# Mutating a minibinder against a Chitinophaga tissue inhibitor of metalloproteinase

An arginine in a surface loop was the most distinctive residue of this site, offering both a positive charge and a long side chain to pack against. It belonged to the target, a tissue inhibitor of metalloproteinase from Chitinophaga sp. CF418, and the binder was a 71-residue miniprotein. Every structure described here, and every gain, loss or neutral effect, was computed rather than measured.

Target sequence: MKINIKRFAFIKYTLTTLAFFLIKANAMGCDCVMYPVKHYVKQSKNIIVARVTEVVPLDSQLYTDNWRIVVEVTKVFKGNIKVKEQLIFIKNSNCGPRFTKNDEYLLFCYRKKRKYHVYDCSYSDRVSSDIIEKIEDELKDS

Starting binder: MILLSKKLKKKGKIYTLRIEKVEKDFFILYNVEKNGEIMRKKQFRITKEIAEELVKNSDEEFIEGIIKMLE

Predicted complex (target, then binder):
């Protein structure tokens, strides 16, 4: 155990400050009560896997929630989107995935005015084999 | 970039806490799962300093405390 007096006091103050900050930040963030995956499979116009190729903030605010994201589609579960198609997503919400360039995402999405949007509070997130299996099972049953 | 990804199983639920860096921004992403289904998803922005402290102090007892705080 390598705890000294300065570190112990720092941890004490940090925990108190952390608790206060997290409670405030949590109240200002995105909070989704989720339905079963079948609900989102039925609701969504398009369900795809795509790799992010560009991530561009749409304004100069320090903490912007407005992003232009370009993706390349790698798999299609539902909808009329084609594999290898490039899609432009507009994100102006504090919900949904936080997009990182070169990473793959599962996207429940719709098109509006030639741009794509992720359904808020959907199962959209970084790719997970468990969720994909559930989506495939649900699509077989319909 | 994923800076931290922890799972905690408690009382039949699986809690996932992720910390991600996107450009200059840092986020907590928090899930609660039961019976293979996601019941709740939360996310919010945090400062770089808070993200660093969470990564530094990421043992199970500390993460459990954070999860209780976010419930």
């Amino acid at each position: 155990m390598k705890i000294n007096i300065k570190r112990f006091a720092f941890i004490k103050y940090t925990l108190t400050t952390l608790a206060f900050f997290l409670i405030k930040a949590n109240a200002m963030g995105c909070d989704c009560v989720m339905y079963p995956v079948k609900h989102y499979v039925k609701q969504s116009k398009n369900i795809i896997v795509a790799r992010v190729t560009e991530v561009v903030p749409l304004d100069s605010q320090l903490y912007t929630d407005n992003w232009r994201i370009v993706v390349e589609v790698t798999k299609v579960f539902k909808g009329n989107i084609k594999v290898k198609e490039q899609l432009i997503f507009i994100k102006n919400s504090n919900c949904g995935p936080r997009f990182t360039k070169n990473d793959e995402y599962l996207l429940f999405c719709y098109r509006k005015k030639r741009k794509y949007h992720v359904y808020d509070c959907s199962y959209s997130d970084r790719v997970s084999s468990d969720i994909i299996e559930k989506i495939e099972d649900e699509l077989k049953d319909s | 970039m994923i800076l931290l990804s922890k799972k905690l199983k408690k009382k039949g639920k699986i809690y996932t806490l992720r910390i991600e860096k996107v450009e200059k921004d840092f986020f907590i992403l928090y899930n609660v799962e039961k019976n293979g289904e996601i019941m709740r998803k939360k996310q919010f922005r945090i400062t770089k300093e808070i993200a660093e402290e969470l990564v530094k102090n990421s043992d199970e007892e500390f993460i459990e405390g954070i999860i209780k705080m976010l419930e």

In the starting model, the binder's fourth strand paired with the target strand running from Cys30 to Met34. The binder's other strands faced the target's Trp67, Arg98, Asp125 and Arg126, while its two helices met a hydrophobic helix near the target's N terminus. Each design was made from, and compared with, the parent sequence, meaning the best binder up to that point. Mutations always refer to the binder.

## p.Arg45His

The p.Arg45His variant showed neither gain nor loss in predicted binding, and the parent sequence stayed. In the binder's fourth strand, Arg45 had packed on target Tyr63, hydrogen-bonded to the Thr64 backbone and formed a salt bridge with Asp65. Histidine kept the packing and hydrogen-bonded to Asp65. It also removed a positive charge near target Arg98, which may have offset the lost bonds.

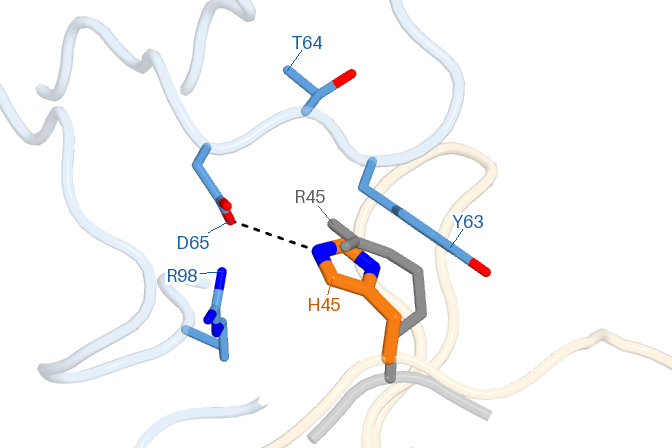
The p.Arg45His mutation, with the old side chain in gray, the new one in orange and target Tyr63, Thr64, Asp65 and Arg98 in blue. Each close-up shows one of several predicted models, with close polar atoms joined by dashes; some don't hold up in repeat predictions, and the text doesn't count them.

## p.Glu23Tyr

As a result of p.Glu23Tyr, predicted affinity increased, and this design became the parent sequence. The binder's loop glutamate had packed on target Trp67, whereas tyrosine covered both Trp67 and Pro57. An aromatic ring probably suited these nonpolar surfaces better than a carboxylate, which is costly to strip of water.

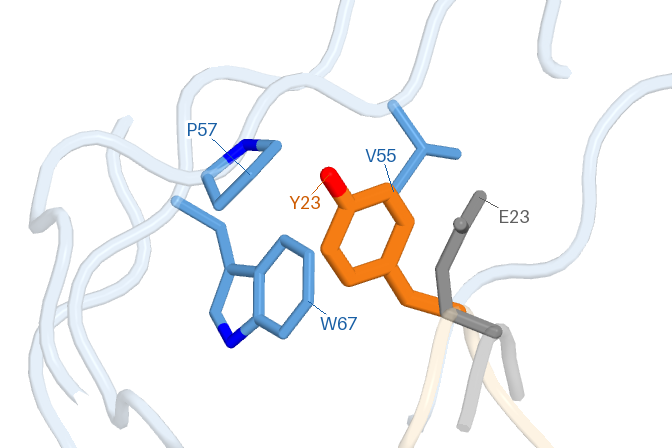
The p.Glu23Tyr mutation beside target Val55, Pro57 and Trp67.

## p.Met1Arg and p.Ile2Leu

The effect of p.Met1Arg with p.Ile2Leu on predicted binding was negative, so neither was kept. In the binder's first strand, the backbone of Met1 had hydrogen-bonded to target Thr100, and Ile2 had rested against Arg126. The new arginine only grazed Thr100, and leucine found no lasting partner. This end of the binder may have loosened, though neither mutation could be blamed alone.

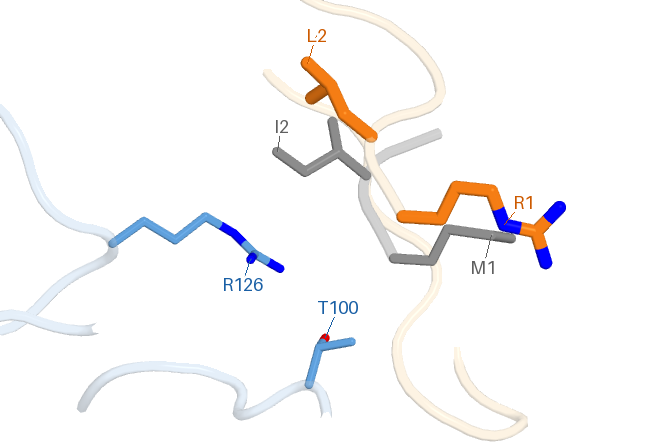
The p.Met1Arg and p.Ile2Leu mutations with target Thr100 and Arg126.

## p.Arg18Ser, p.Phe44Met, p.Arg45Tyr and p.Leu70Met

For p.Arg18Ser, p.Phe44Met, p.Arg45Tyr and p.Leu70Met together, predicted affinity fell far below that of the parent sequence, which was retained. The binder lost its salt bridges from Arg18 to target Asp125 and from Arg45 to Asp65, although Tyr45 added packing on Met28. Binder Met44 kept target Asn26 but gave up the phenylalanine's contacts with Leu22 and Ala25, and Met70 lost touch with the target. Losing charge pairs and nonpolar packing at once plausibly explained the large decline.

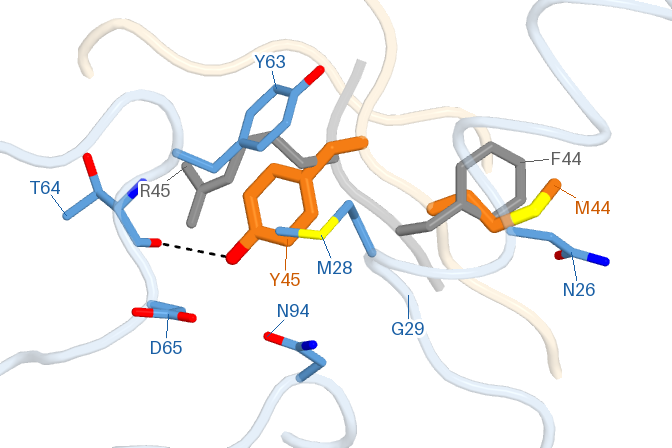
The p.Arg45Tyr and p.Phe44Met mutations near target Asn26, Tyr63, Thr64 and Asp65.

## p.Ile2Pro and p.Met69Gln

Engineered into the parent sequence, p.Ile2Pro and p.Met69Gln loosened predicted binding and were discarded. Proline, which lacks an amide hydrogen and fits strands poorly, lost the packing on target Arg126, and the bond from binder Met1 to target Thr100 also disappeared. In the binder's second helix, Gln69 still touched target Ala19 but brought a polar amide to a nonpolar surface. Either change could have been costly.

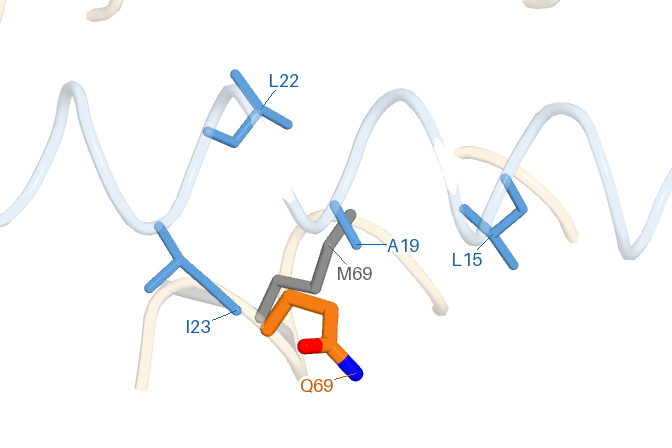
The p.Met69Gln mutation facing target Leu15, Ala19, Leu22 and Ile23.

## p.Met39Leu

The p.Met39Leu variant was predicted to bind about as well as the parent sequence and was not adopted. Both residues made the same backbone hydrogen bond with target Met34. Strand pairing uses main-chain atoms, which probably explained the tolerance.

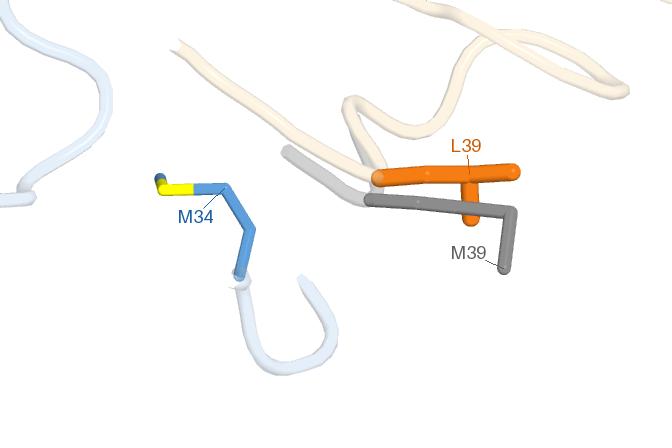
The p.Met39Leu mutation opposite target Met34.

## p.Phe27Asp, p.Met39Tyr, p.Arg40Trp and p.Arg45Trp

With p.Phe27Asp, p.Met39Tyr, p.Arg40Trp and p.Arg45Trp, predicted affinity held, leaving the parent sequence in place. Binder Asp27 added a salt bridge to the existing packing on target Arg98, and Tyr39 preserved the strand pairing. Binder Trp40 and Trp45 replaced salt bridges to target Asp31 and Asp65 with hydrogen bonds, while binder Lys42 picked up a salt bridge to Asp31. Gains and losses appeared to balance.

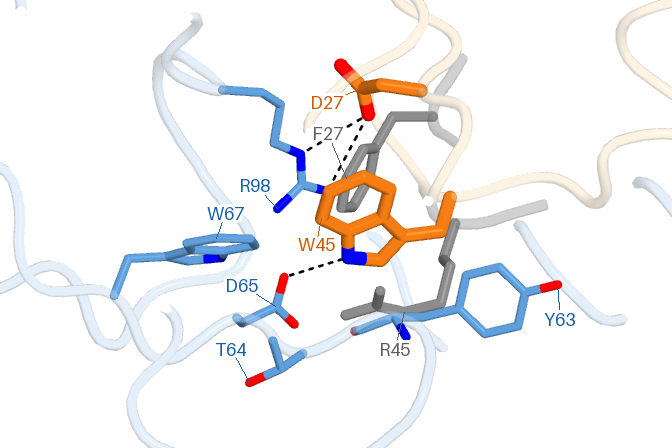
The p.Arg45Trp and p.Phe27Asp mutations near target Tyr63, Asp65, Trp67 and Arg98.

## p.Ile2Leu and p.Phe44Tyr

The effect of p.Ile2Leu with p.Phe44Tyr on predicted binding was positive, and both entered the parent sequence. Binder Leu2 only brushed target Thr100 and Arg126. In the fourth strand, Tyr44 kept the packing on target Leu22 and exchanged Ala25 and Asn26 for Gly29, where the absence of a side chain can leave room for a ring. Binder Glu20 and Arg40 also gained packing on target Arg98 and Val33, respectively. Small adjustments across the sheet may have helped, but neither mutation was tested alone.

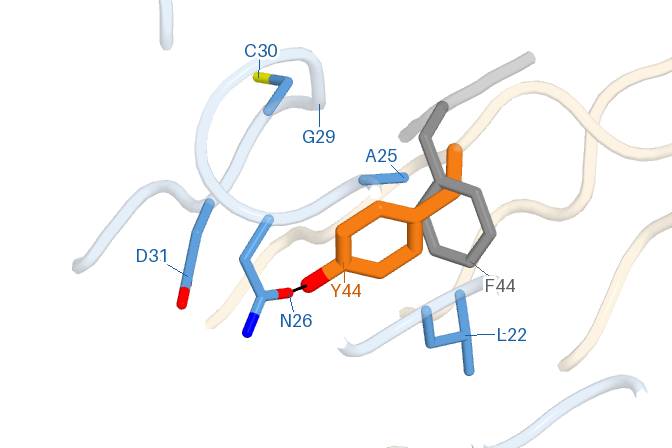
The p.Phe44Tyr mutation among target Leu22, Ala25, Asn26 and Gly29.

## p.Val22Leu, p.Ile38Gln, p.Tyr44Leu and p.Glu53Ala

Combining p.Val22Leu, p.Ile38Gln, p.Tyr44Leu and p.Glu53Ala brought a steep decline in predicted affinity, and the design was set aside. On the target, these mutations gave up, in order, packing on Trp67, a hydrogen bond with Tyr123, packing on Leu22 and Gly29, and contact with Phe10. Binder Leu44 met target Ile23 instead, the binder shifted position, and its Arg18 lost the salt bridge to target Asp125. The damage seemed spread across the interface.

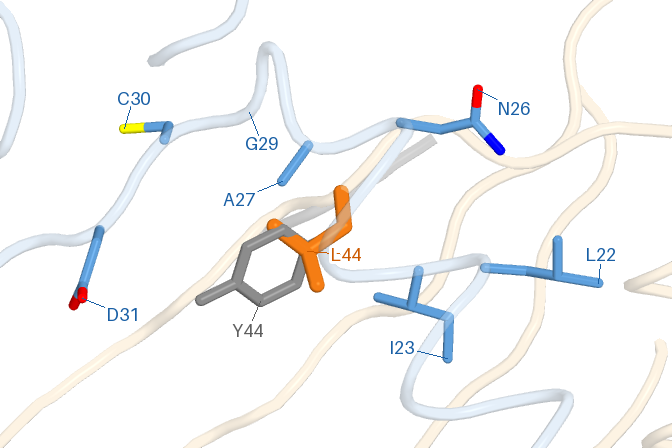
The p.Tyr44Leu mutation near target Leu22, Ile23 and Gly29.

## p.Asp25Leu, p.Met39Leu, p.Val55Ile and p.Phe62Leu

Introduced together, p.Asp25Leu, p.Met39Leu, p.Val55Ile and p.Phe62Leu tightened predicted binding, and all were carried forward. In the binder's third strand, Leu25 traded a hydrogen bond to the target's Thr64 backbone for packing on target Leu62 and Trp67. The binder's own Leu62 lay against target Thr14 and Leu15, where phenylalanine had met Ile11 and Leu15. Binder Leu39 kept its strand pairing, and Ile55 stayed off the interface.

Added nonpolar cover near target Trp67 was a plausible, though unisolated, source of the gain. It came even though binder Arg45 lost its contacts with target Tyr63, Thr64 and Asp65.

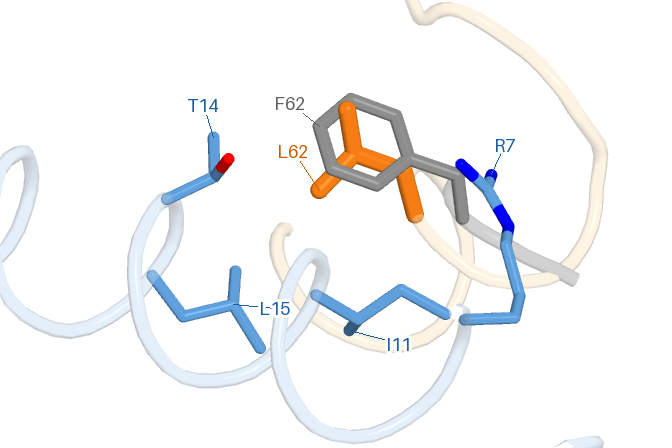
The p.Phe62Leu mutation beside target Arg7, Ile11, Thr14 and Leu15.

## p.Leu29Asn, p.Ile38Leu, p.Arg45Glu and p.Ile66Leu

The variant carrying p.Leu29Asn, p.Ile38Leu, p.Arg45Glu and p.Ile66Leu was predicted to bind far worse and was dropped. Binder Leu38 and Leu66 preserved their predecessors' contacts, while Glu45 lost a hydrogen bond to the backbone of target Leu62. Binder Asn29 no longer reached target Arg98, and binder Glu20 and Val22 lost their packing there too. Although binder Gln43 gained some, the thinner cover over that arginine may have contributed.

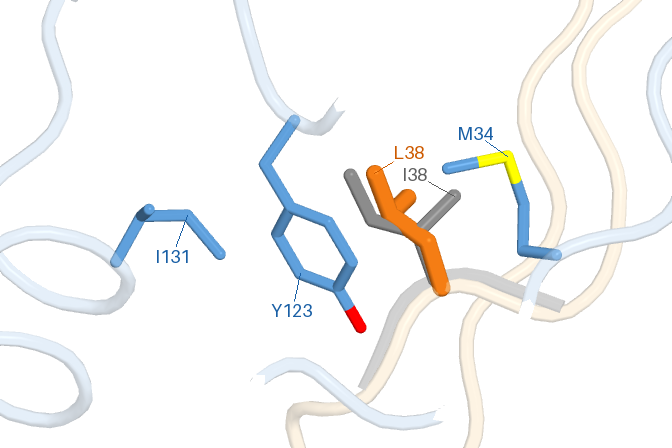
The p.Ile38Leu mutation with target Met34, Tyr123 and Ile131.

## p.Glu37Ala, p.Ile38Met, p.Glu53Met and p.Asp59Ser

After p.Glu37Ala, p.Ile38Met, p.Glu53Met and p.Asp59Ser, predicted affinity held steady, and the parent sequence stood. Binder Ala37 gave up hydrogen bonds to target Val37 and Tyr123 and a salt bridge to Lys134, while Ser59 lost a salt bridge to Arg7. Binder Met38 still packed on target Met34 and Tyr123, and Met53 moved from Thr14 to Tyr13 and Thr17. The lost polar bonds may have been worth little in competition with water, or new packing may have compensated.

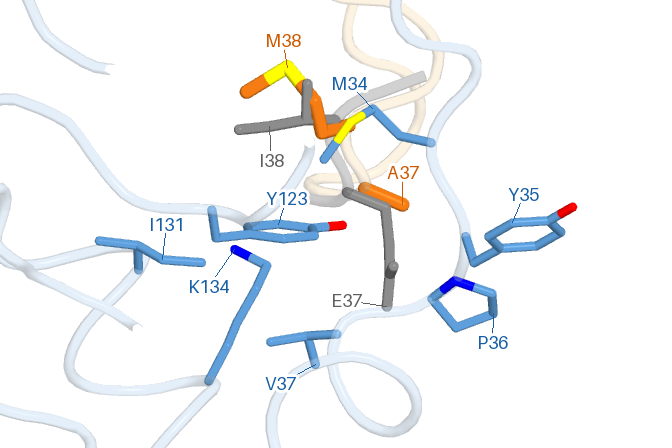
The p.Ile38Met and p.Glu37Ala mutations near target Met34, Val37, Tyr123 and Lys134.

## p.Arg18Tyr and p.Arg40Ile

The effect of p.Arg18Tyr with p.Arg40Ile on predicted binding was strongly negative, and neither was kept. Binder Tyr18, in the second strand, lost the salt bridge to target Asp125. Binder Ile40 still packed on target Val33 but could not pair with Asp31. Both aspartates thus lost an arginine partner. Since position 40 had accepted tryptophan in a neutral design, suspicion fell more on position 18, without proof.

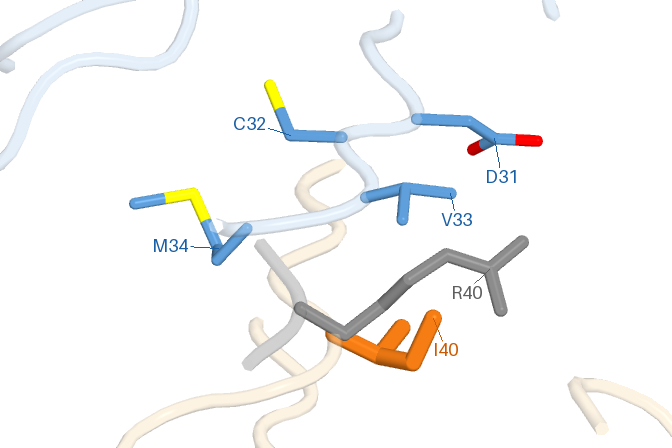
The p.Arg40Ile mutation alongside target Asp31, Cys32, Val33 and Met34.

## p.Tyr23Leu, p.Gln43Leu, p.Ile50Leu and p.Met69Ile

With p.Tyr23Leu, p.Gln43Leu, p.Ile50Leu and p.Met69Ile, predicted affinity declined from that of the parent sequence, which remained. Binder Tyr23 had by then acquired a hydrogen bond to the backbone of target Val55, and Gln43 had been bonding to the Gly96 backbone and to Arg98. Leucine could pack at both positions, but its side chain could supply none of these bonds, a likely cost. Binder Leu50 and Ile69 also changed partners along the target helix.

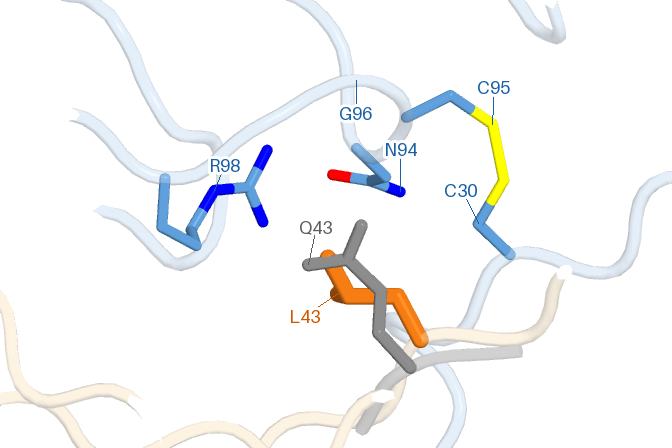
The p.Gln43Leu mutation near target Cys30, Gly96 and Arg98.

## p.Glu20Asp, p.Glu37Asp, p.Glu53Ile and p.Glu64Lys

Built into the parent sequence, p.Glu20Asp, p.Glu37Asp, p.Glu53Ile and p.Glu64Lys weakened predicted binding and were not retained. Binder Asp20 kept the salt bridge to target Arg126, and Lys64 remained away from the target. The shorter Asp37 lost target Tyr123 and Lys134, but alanine there had been tolerated in combination. Rearranged helix packing was perhaps more important: binder Ile53 met target Leu15 instead of Thr14, and the binder lost contacts with Phe21 and Leu22.

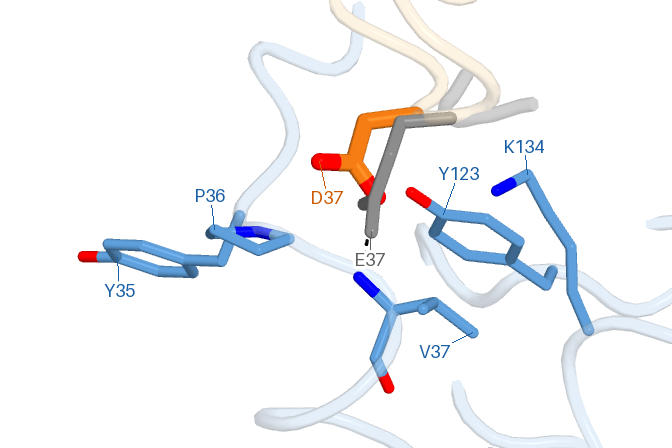
The p.Glu37Asp mutation beside target Pro36, Val37, Tyr123 and Lys134.

## p.Leu25Ile and p.Glu71Gln

The variant with p.Leu25Ile and p.Glu71Gln neither gained nor lost predicted affinity, so the parent sequence was unchanged. Binder Ile25 kept target Leu62 but lost Trp67, suggesting that this particular contact with the tryptophan was dispensable. The binder's last residue stayed clear of the target in both forms.

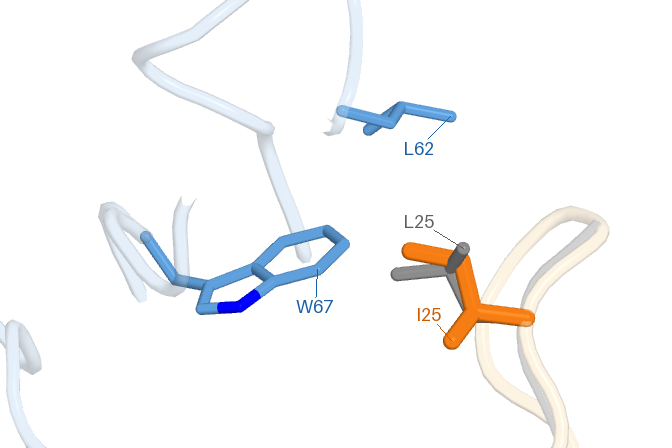
The p.Leu25Ile mutation with target Leu62 and Trp67.

## p.Leu62Arg

As a result of p.Leu62Arg, predicted affinity scarcely moved, and the mutation was not adopted. The binder's leucine had packed on target Thr14 and Leu15, whereas arginine met Tyr13 and Thr16 as the binding arrangement shifted. Contacts with target Phe21 and Leu22 gave way to others with Phe20 and Lys24. The target helix apparently allowed alternative packing in the models, so its individual contacts deserved caution.

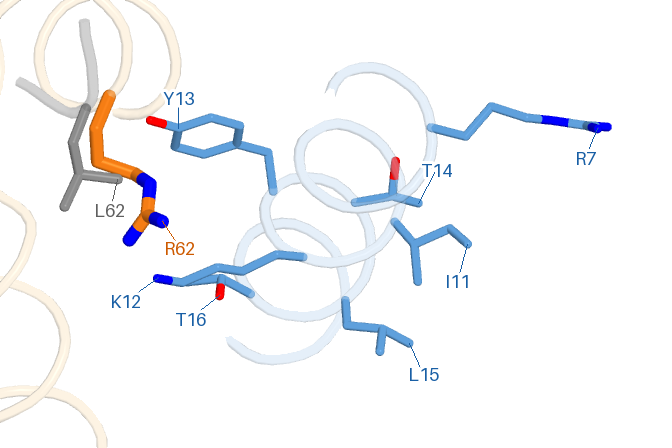
The p.Leu62Arg mutation along the target helix, including Tyr13, Thr14, Leu15 and Thr16.

## The resulting binder

The best design carried p.Ile2Leu, p.Glu23Tyr, p.Asp25Leu, p.Met39Leu, p.Phe44Tyr, p.Val55Ile and p.Phe62Leu. It was predicted to bind far better than the starting binder, and its interface was modelled with confidence.

Final binder: MLLLSKKLKKKGKIYTLRIEKVYKLFFILYNVEKNGEILRKKQYRITKEIAEELIKNSDEELIEGIIKMLE

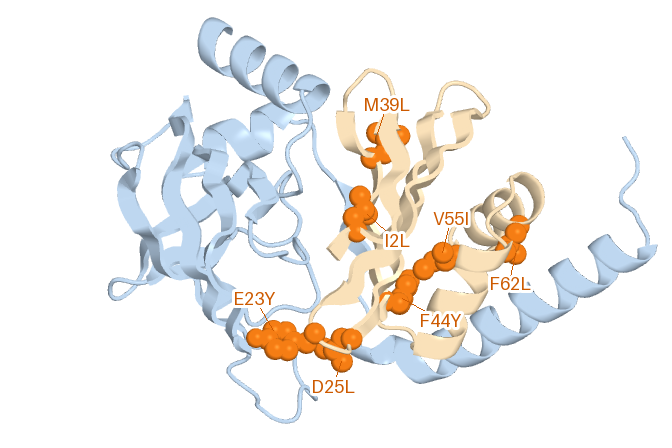
The whole final complex, with the target in pale blue, the binder in pale orange and side chains that differ from the start as orange spheres.

## What the predictions favored

The predictions favored a binder strand paired through positions 39, 41 and 43 with target Met34, Cys32 and Cys30. Position 39 accepted several bulky side chains, while the best design kept a hydrophobic residue at 38 against target Met34 and Tyr123, and a hydrogen-bonding glutamine at 43.

The clearest preference was for tyrosine at binder position 23, over target Pro57 and Trp67. Evidence from combined mutations also favored an aliphatic residue at 25 against target Leu62, an aromatic ring at 44 near target Leu22, and arginine at 18 facing target Asp125. Binder positions 20, 22, 27 and 29 covered target Arg98, and the acid at 20 also paired with Arg126. Binder positions 45 and 62 were more forgiving.

The changes to avoid, each seen only in combinations predicted to bind worse, were removing the binder's Arg18, replacing the ring at 44 with a nonaromatic side chain, stripping the hydrogen-bonding groups from 23 and 43, and thinning the packing over target Arg98.